Student: The target is acyl carrier protein from Pseudomonadota: MSDTPIRDTVLRALGEAVPDADVGHLDPDRRLRDQLDYFDSIDFLNFVEGLHKAFNLDIPERDYPQLATLAGCIDYLQTRLAAR

The starting antibody Fv, numbered sequentially along each chain: VH: EVQLQESGPSLVKPSQTLSLTCSVTGDPDTSDAWSWIRKFPGNKLEYMGYIIDDDFTYYHPSLKSRISITRDTSKNQHYLQLSSVTTEDTATYYCANGRETYWGEGTLVTVSA VL: DIVLTQSPATLSVTPGDSVSLSCRASQSIGTALHWYQQKSHESPRLLIKYATVSNSGIPSRFSGSGSGTDFTLSINSVETEDFGMYFCQQTYEFPITFGGGTKLEIK

This is the structural model for those sequences.
Amino acid sequence: MSDTPIRDTVLRALGEAVPDADVGHLDPDRRLRDQLDYFDSIDFLNFVEGLHKAFNLDIPERDYPQLATLAGCIDYLQTRLAAR
Amino acid sequence: EVQLQESGPSLVKPSQTLSLTCSVTGDPDTSDAWSWIRKFPGNKLEYMGYIIDDDFTYYHPSLKSRISITRDTSKNQHYLQLSSVTTEDTATYYCANGRETYWGEGTLVTVSA
Amino acid sequence: DIVLTQSPATLSVTPGDSVSLSCRASQSIGTALHWYQQKSHESPRLLIKYATVSNSGIPSRFSGSGSGTDFTLSINSVETEDFGMYFCQQTYEFPITFGGGTKLEIK
């Protein structure tokens, strides 16, 4: 399967955590908080909970650094979903 | 208008568990996220933890071994438990919504023998 | 942990004066800095979010500025109801931390 369903779900969760964010023009290799106005650690927690709900997947705090970029999120989720 | 109110004992003995309740009224469909903050003597504020929905939590690293934040959505309440308290846990305890735009009135808890 | 240092610790003023309260972060936090007011016997009240954005219902005499490490809360023409404690808070990274506060008091 392509990355598109995972990517679209990640972008939806991100848009829900930061309602005013322009998620359509993200550089996948830059840090999310460097590209989004007003994306703080609370917004990040809301984003992770959104991913938890969308994928029915526990994301432990030690893995949070892997979620710093859009590409990182997609890669992380692909790996976690394949392992189950 | 969202209103939050803390309740629980004002005096707790060392080594016991501090248990507080936050009751929420007037929720205008804001987030399902809630936090606990405490203010020590001398005006030092500490962000203790955060809960989203029923079971997604974040705790301050220094409190992880002793803290539990839980929620009962049927009662519009969320709860703080802090185990093994010492006199250093004496503080005013506040509950707040997830972005801290609404705070409870606070409740002073004294830990004393 | 990111340390927020507020200065001065106490600021004594006469109603009508204009004042500035400082918050300095131990590392860059972008604009993830928020200001709260706490009057005697009241709960904290969010004044300014993300360094410069006024919260709903906050009087226009309150404004915020700064980014990175140096932040300022300005109160233009202090009113008697403004006396109390002012705290800054960063949400850039965990743990979320607060400054030590500035007490605004009547001269």
């Amino acid at each position: 399967m392509s990355d598109t369903p995972i990517r679209d779900t990640v972008l939806r969760a991100l848009g829900e955590a930061v309602p005013d964010a322009d998620v359509g023009h993200l550089d996948p290799d830059r840090r999310l908080r460097d590209q989004l106005d007003y994306f703080d650690s609370i917004d990040f927690l809301n984003f992770v909970e959104g991913l938890h709900k969308a994928f029915n997947l526990d994301i432990p705090e030690r893995d949070y650094p892997q979620l710093a970029t859009l590409a990182g999120c997609i890669d992380y989720l692909q790996t976690r979903l394949a392992a189950r | 208008e969202v209103q939050l109110q803390e309740s629980g004992p004002s005096l707790v003995k060392p080594s016991q568990t501090l248990s507080l309740t936050c009751s929420v009224t007037g929720d205008p469909d804001t987030s399902d996220a809630w936090s606990w903050i405490r203010k020590f003597p001398g005006n030092k504020l500490e962000y203790m933890g955060y809960i989203i929905d029923d079971d997604f939590t974040y705790y301050h690293p220094s409190l992880k071994s002793r803290i539990s934040i839980t929620r009962d959505t049927s009662k519009n309440q969320h709860y703080l438990q802090l185990s093994s308290v010492t006199t250093e846990d004496t503080a005013t305890y506040y509950c707040a919504n997830g972005r801290e735009t609404y705070w409870g009135e606070g409740t002073l808890v004294t830990v004393s023998a | 942990d990111i340390v927020l240092t507020q200065s001065p610790a106490t600021l004594s003023v006469t109603p009508g004066d204009s004042v500035s309260l400082s918050c300095r972060a131990s590392q860059s936090i972008g604009t993830a800095l928020h200001w709260y007011q706490q009057k005697s016997h009241e709960s904290p009240r969010l004044l300014i979010k993300y360094a410069t954005v006024s919260n709903s219902g906050i009087p226009s005499r309150f404004s915020g500025s700064g980014s990175g490490t140096d932040f300022t809360l300005s109160i233009n023409s202090v009113e008697t109801e403004d006396f109390g404690m002012y705290f800054c808070q960063q949400t850039y990274e965990f743990p979320i931390t607060f400054g030590g506060g500035t007490k605004l008091e009547i001269k």

Tutor: The structures and binding effects here, however plausible, are computed rather than measured.

Student: The first round is light-chain F94Y, where phenylalanine rests against target S41 and L45. I'm curious whether it leaves the target bound more firmly than the starting design does.

Tutor: No, less firmly in the prediction, so the starting design stays. The variant cannot be placed reliably, so no contacts explain the loss. Perhaps the added hydroxyl is poorly accommodated beside the target's hydrophobic L45.

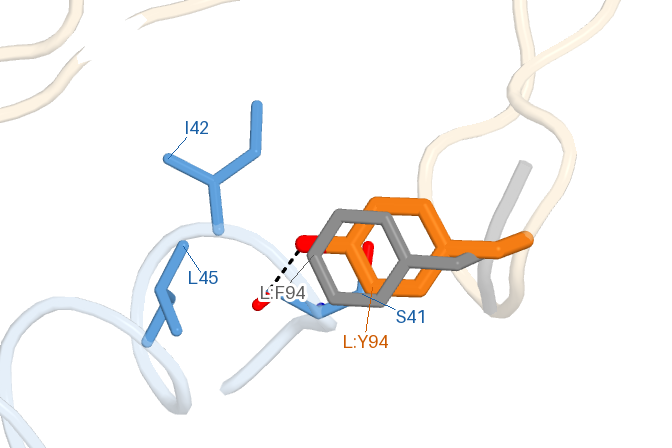
Light-chain F94Y, with the old side chain gray, the new one orange, and target S41, I42 and L45 blue. Each close-up shows one of several predicted models, with close polar atoms joined by dashes; the discussion ignores those that don't recur across predictions.

Student: Will the target be bound less tightly after light-chain F94L, at that same spot?

Tutor: No, it is predicted to be bound more tightly, and this becomes the current lead. Leucine keeps both contacts, so a smaller, still hydrophobic side chain may simply fit better.

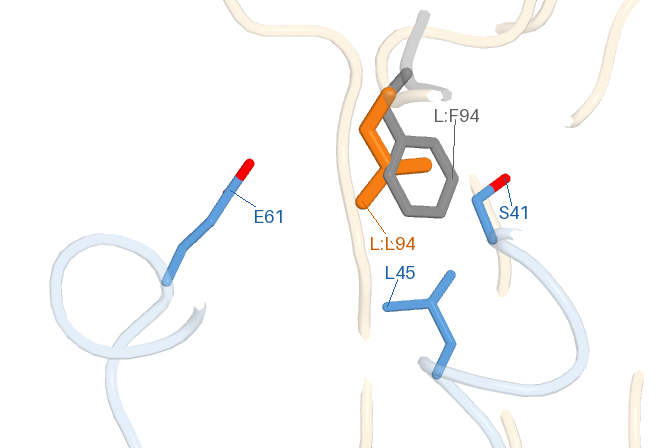
Light-chain F94L with target S41, L45 and E61.

Student: Heavy-chain D55 lies near target E49, heavy-chain G98 grazes target I42, and heavy-chain R99 touches I42 while salt-bridging target D40 and D43. Summarise the binding consequence of heavy-chain D55S, G98K and R99K together.

Tutor: Enhanced binding is predicted, and all three carry forward. Heavy-chain K99 keeps arginine's contacts, K98 brushes target N46, and heavy-chain S55 has no lasting partner. Less negative charge facing an acidic surface may help, but no change is isolated.

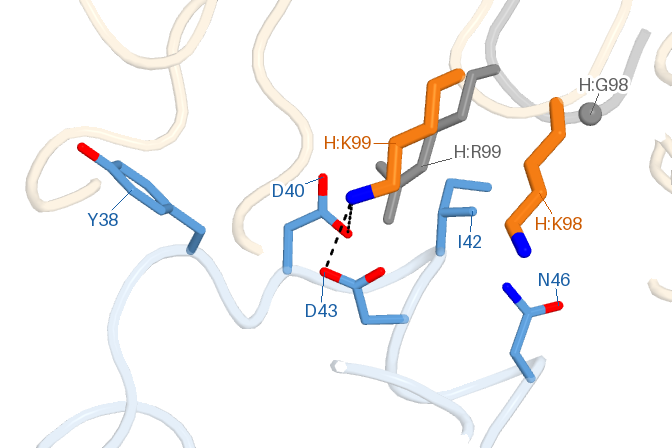
Heavy-chain R99K and G98K with target D40, I42, D43 and N46.

Student: Heavy-chain Y58 lies against target L45 and E61, light-chain A32 skims target D40, and light-chain Y92 hydrogen-bonds to target R33. Do heavy-chain Y58R plus light-chain A32V and Y92R hold the target more firmly?

Tutor: No, less firmly as modelled, so they are dropped. Heavy-chain R58 hydrogen-bonds to target Y64, and light-chain V32 meets target D40. Light-chain R92 salt-bridges target D34 but sits beside the target's positive R33. Meanwhile heavy-chain K99 loses target D40 and I42, and heavy-chain Y50 loses its bond to target N46. Those losses may outweigh the gains.

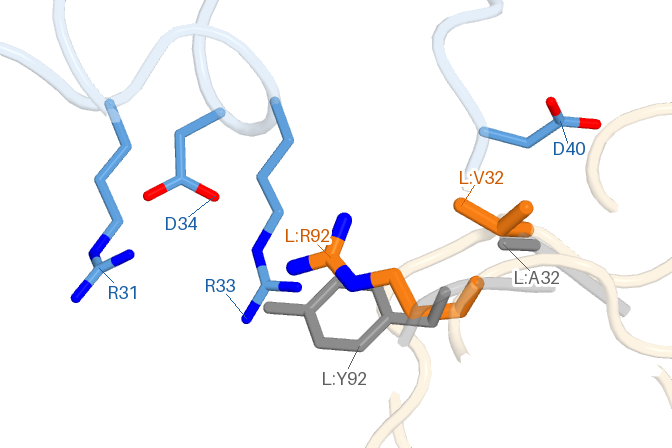
Light-chain Y92R and A32V with target R31, R33, D34 and D40.

Student: Heavy-chain K99 pairs with target D40 and D43, light-chain Y50 hydrogen-bonds to target D40 and the Y38 backbone, and light-chain I96 touches target I42. Will binding be less tight after heavy-chain K99H with light-chain Y50V and I96W?

Tutor: Yes, far less tight by prediction, and the current lead stands. No dependable pose emerges. Lost salt bridges, lost hydrogen bonds or crowding by tryptophan could each contribute.

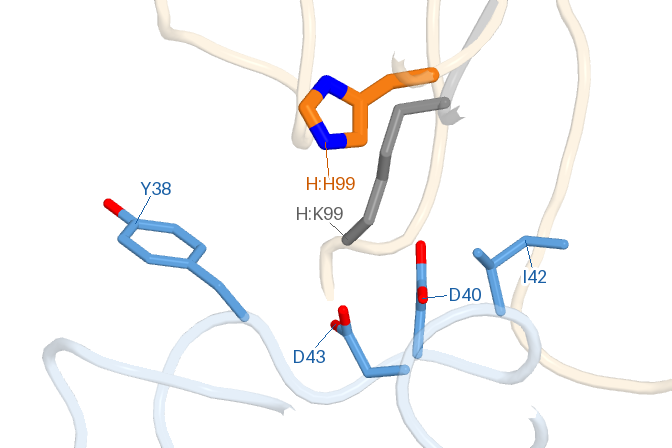
Heavy-chain K99H, overlaid on the earlier design's pose, with target Y38, D40, I42 and D43.

Student: Summarise the consequence of heavy-chain Y58W, where tyrosine contacts target L45 and E61.

Tutor: Predicted binding is essentially unaltered, so tyrosine stays. Tryptophan still covers target L45 and hydrogen-bonds to E61, suggesting that either aromatic ring serves.

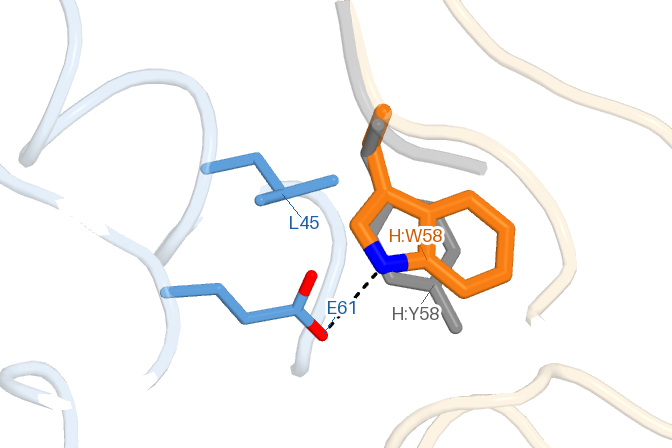
Heavy-chain Y58W with target L45 and E61.

Student: Light-chain V53 only grazes target Y38. I'd appreciate your insight on whether light-chain V53Q with heavy-chain Y58W binds more firmly than the current lead.

Tutor: No, about as firmly in the model, so neither is kept here. The tryptophan behaves as before, and the glutamine lies against target Y38 and hydrogen-bonds to it. A new bond may only repay the cost of displacing water.

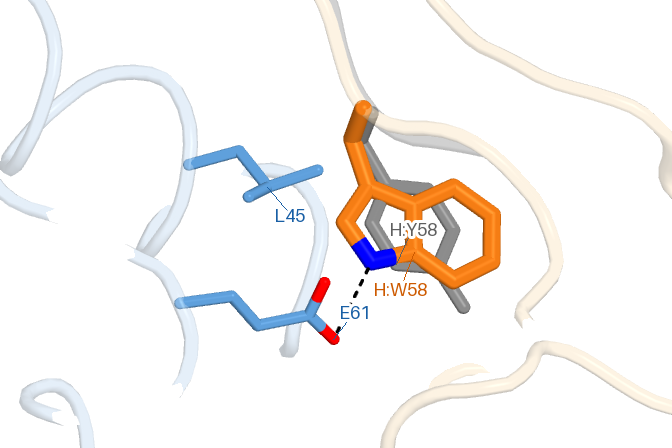
Heavy-chain Y58W in the paired variant, with target L45 and E61.

Student: Will the target be bound less tightly after light-chain A32L, where alanine hardly reaches target D40?

Tutor: No, more tightly according to the prediction, making this the current lead. Leucine settles against target Y38 and D40, although light-chain Y50 gives up its hydrogen bonds to both. Filling that space is apparently worth more than those bonds.

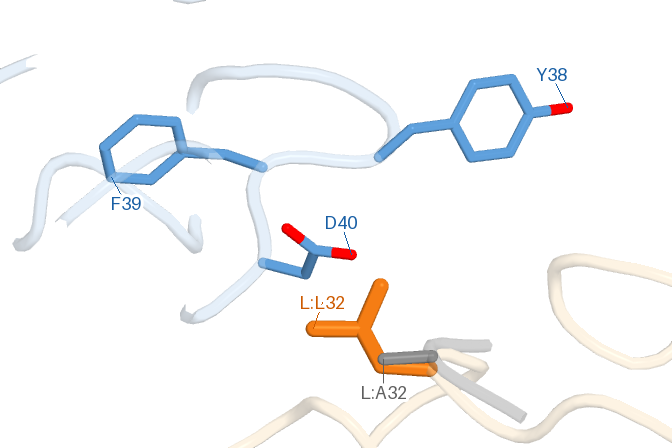
Light-chain A32L with target Y38, F39 and D40.

Student: Light-chain Y50 now just leans on target Y38. Summarise what light-chain Y50W does to binding.

Tutor: Reduced binding is expected, so tyrosine remains. Tryptophan touches the same target residue, and the contacts don't explain the difference.

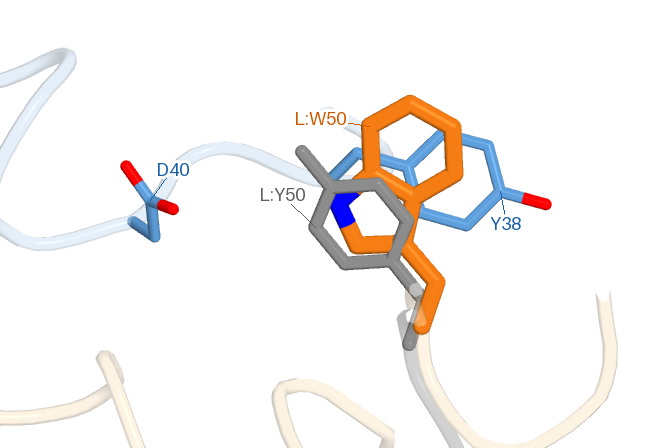
Light-chain Y50W with target Y38 and D40.

Student: I'm curious whether light-chain L32F, replacing the leucine against target Y38 and D40, gives a firmer hold.

Tutor: No, the computed hold is less firm, and leucine stays. Phenylalanine adds target F39, and light-chain Y50 regains its bond to target D40, so contacts alone would mislead. The rigid ring may fit less comfortably than leucine.

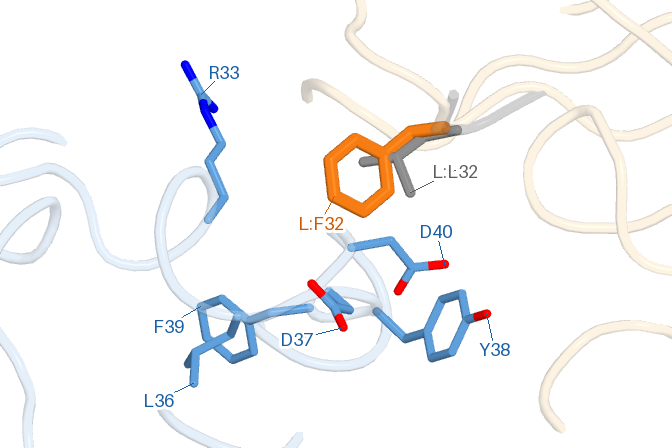
Light-chain L32F with target residues including Y38, F39 and D40.

Student: Heavy-chain Y50 contacts target I42 and L45 and hydrogen-bonds to N46, while heavy-chain Y59 has no steady partner. Will binding be less tight after heavy-chain Y50G and Y59F, with light-chain L32V beside target Y38 and D40?

Tutor: Yes, less tight in the prediction, so none is adopted. Glycine loses the tyrosine's contacts, phenylalanine makes no steady ones, and valine keeps only target D40. Neighbours pick up some contacts, but probably too little to replace the lost bulk. The blame cannot be assigned to one change.

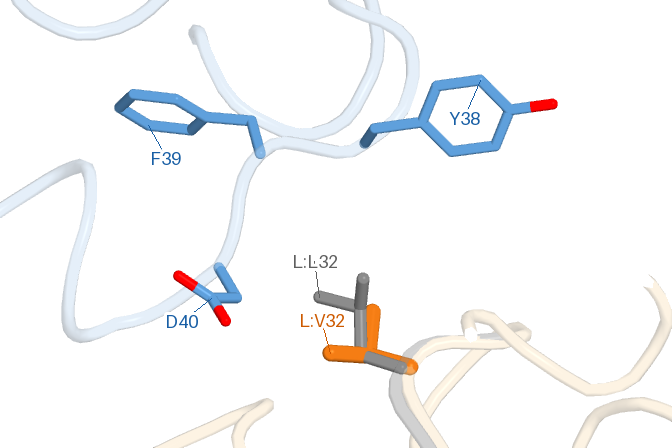
Light-chain L32V with target Y38, F39 and D40.

Student: Summarise the effect of light-chain I96T, where isoleucine meets target I42.

Tutor: Modelled binding is about the same, and isoleucine is retained. Threonine also reaches target I42, so a smaller branched side chain seems sufficient.

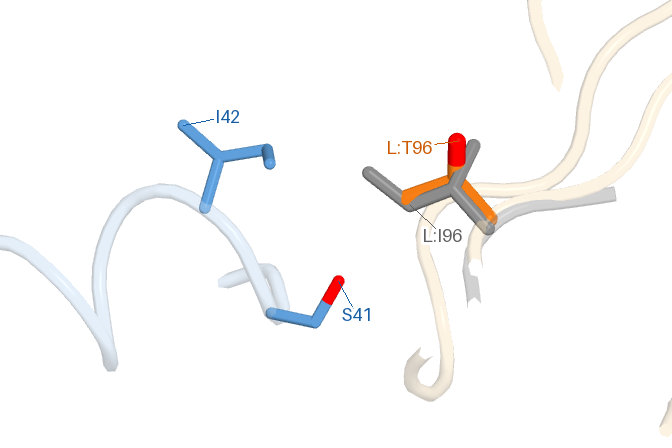
Light-chain I96T with target S41 and I42.

Student: Heavy-chain D54 has no stable target contact, and light-chain V53 still skims target Y38. Does heavy-chain D54S with light-chain V53Q leave the target bound more firmly?

Tutor: Yes, more firmly as predicted, and both join the current lead. The glutamine hydrogen-bonds to target Y38, the serine has no steady partner, and heavy-chain F56 gains target H52. Since V53Q brings no clear gain alongside heavy-chain Y58W, removing a negative charge may matter here, though D54S is never tested alone.

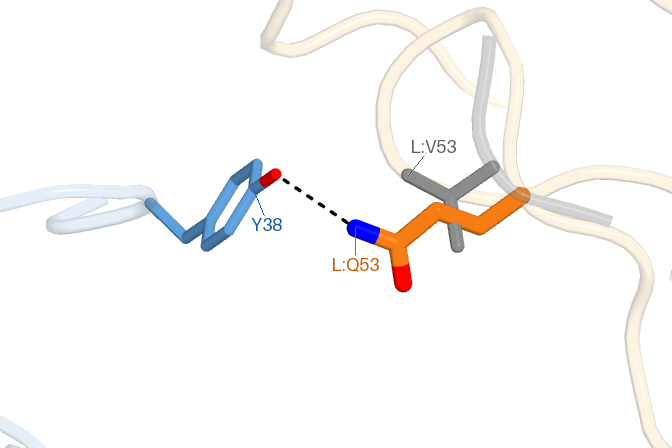
Light-chain V53Q with target Y38.

Student: Heavy-chain F56 covers target L45, V48, E49 and H52, light-chain T31 brushes target Y38, and light-chain L94 meets target S41 and L45. Will binding be less tight after heavy-chain F56D with light-chain T31W and L94V?

Tutor: Yes, it is predicted to be far less tight, leaving the current lead in place. There is no trustworthy pose to inspect. Putting an acid on a partly hydrophobic patch beside target E49 is a plausible cause, but the other changes may contribute.

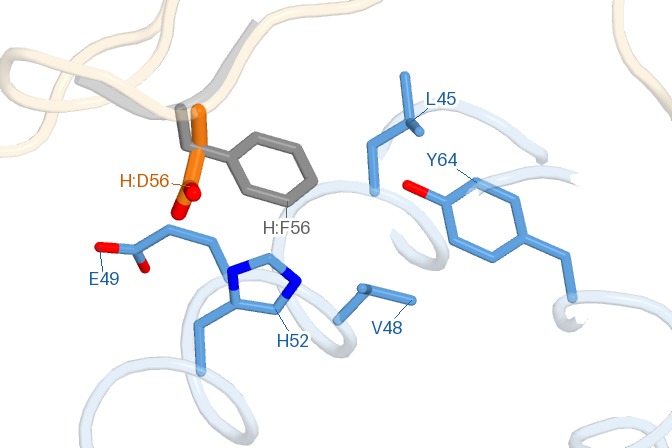
Heavy-chain F56D, overlaid on the earlier design's pose, with target L45, V48, E49 and H52.

Student: Summarise the binding consequence of heavy-chain Y58D, replacing the ring against target L45 and E61.

Tutor: Reduced binding is predicted, so tyrosine stays. Aspartate still touches target L45 but brings its charge close to E61. Repulsion and the missing ring would explain why it fares worse than tryptophan.

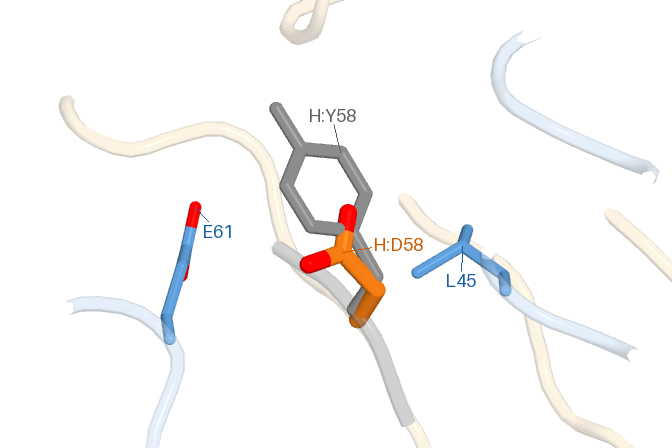
Heavy-chain Y58D with target L45 and E61.

Student: Which design is best overall?

Tutor: The one with heavy-chain D54S, D55S, G98K and R99K and light-chain A32L, V53Q and F94L, predicted to bind far better than the start: VH: EVQLQESGPSLVKPSQTLSLTCSVTGDPDTSDAWSWIRKFPGNKLEYMGYIIDSSFTYYHPSLKSRISITRDTSKNQHYLQLSSVTTEDTATYYCANKKETYWGEGTLVTVSA VL: DIVLTQSPATLSVTPGDSVSLSCRASQSIGTLLHWYQQKSHESPRLLIKYATQSNSGIPSRFSGSGSGTDFTLSINSVETEDFGMYFCQQTYELPITFGGGTKLEIK

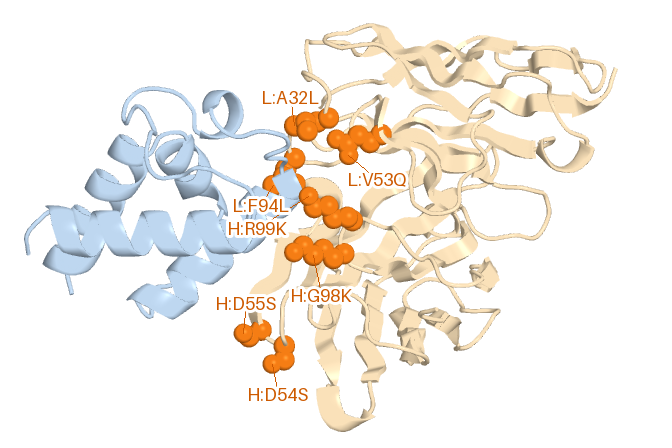
The final complex, with the target pale blue, the binder pale orange, and side chains that differ from the start as orange spheres.

Student: What does this target want from a binder?

Tutor: The predictions favor aromatic side chains at heavy-chain 50, 56 and 58, covering the target helix from I42 to H52. They favor leucine at light-chain 94, against target S41 and L45, and at light-chain 32, against target Y38 and D40. Light-chain 96 accepts isoleucine or threonine.

Around that core, the favored design pairs heavy-chain K99 with target D40 and D43, heavy-chain K64 with target E61, and heavy-chain D53 with target K53. Light-chain T91 hydrogen-bonds to target D40 and S41, light-chain Y92 to target R33, and light-chain Q53 to target Y38, though none of these polar positions is tested alone.

The predictions discourage acid at heavy-chain 58, rings at light-chain 32 and 94, and tryptophan at light-chain 50. Less certainly, they favor shedding the acids at heavy-chain 54 and 55. Extra contacts alone are no assurance of better predicted binding.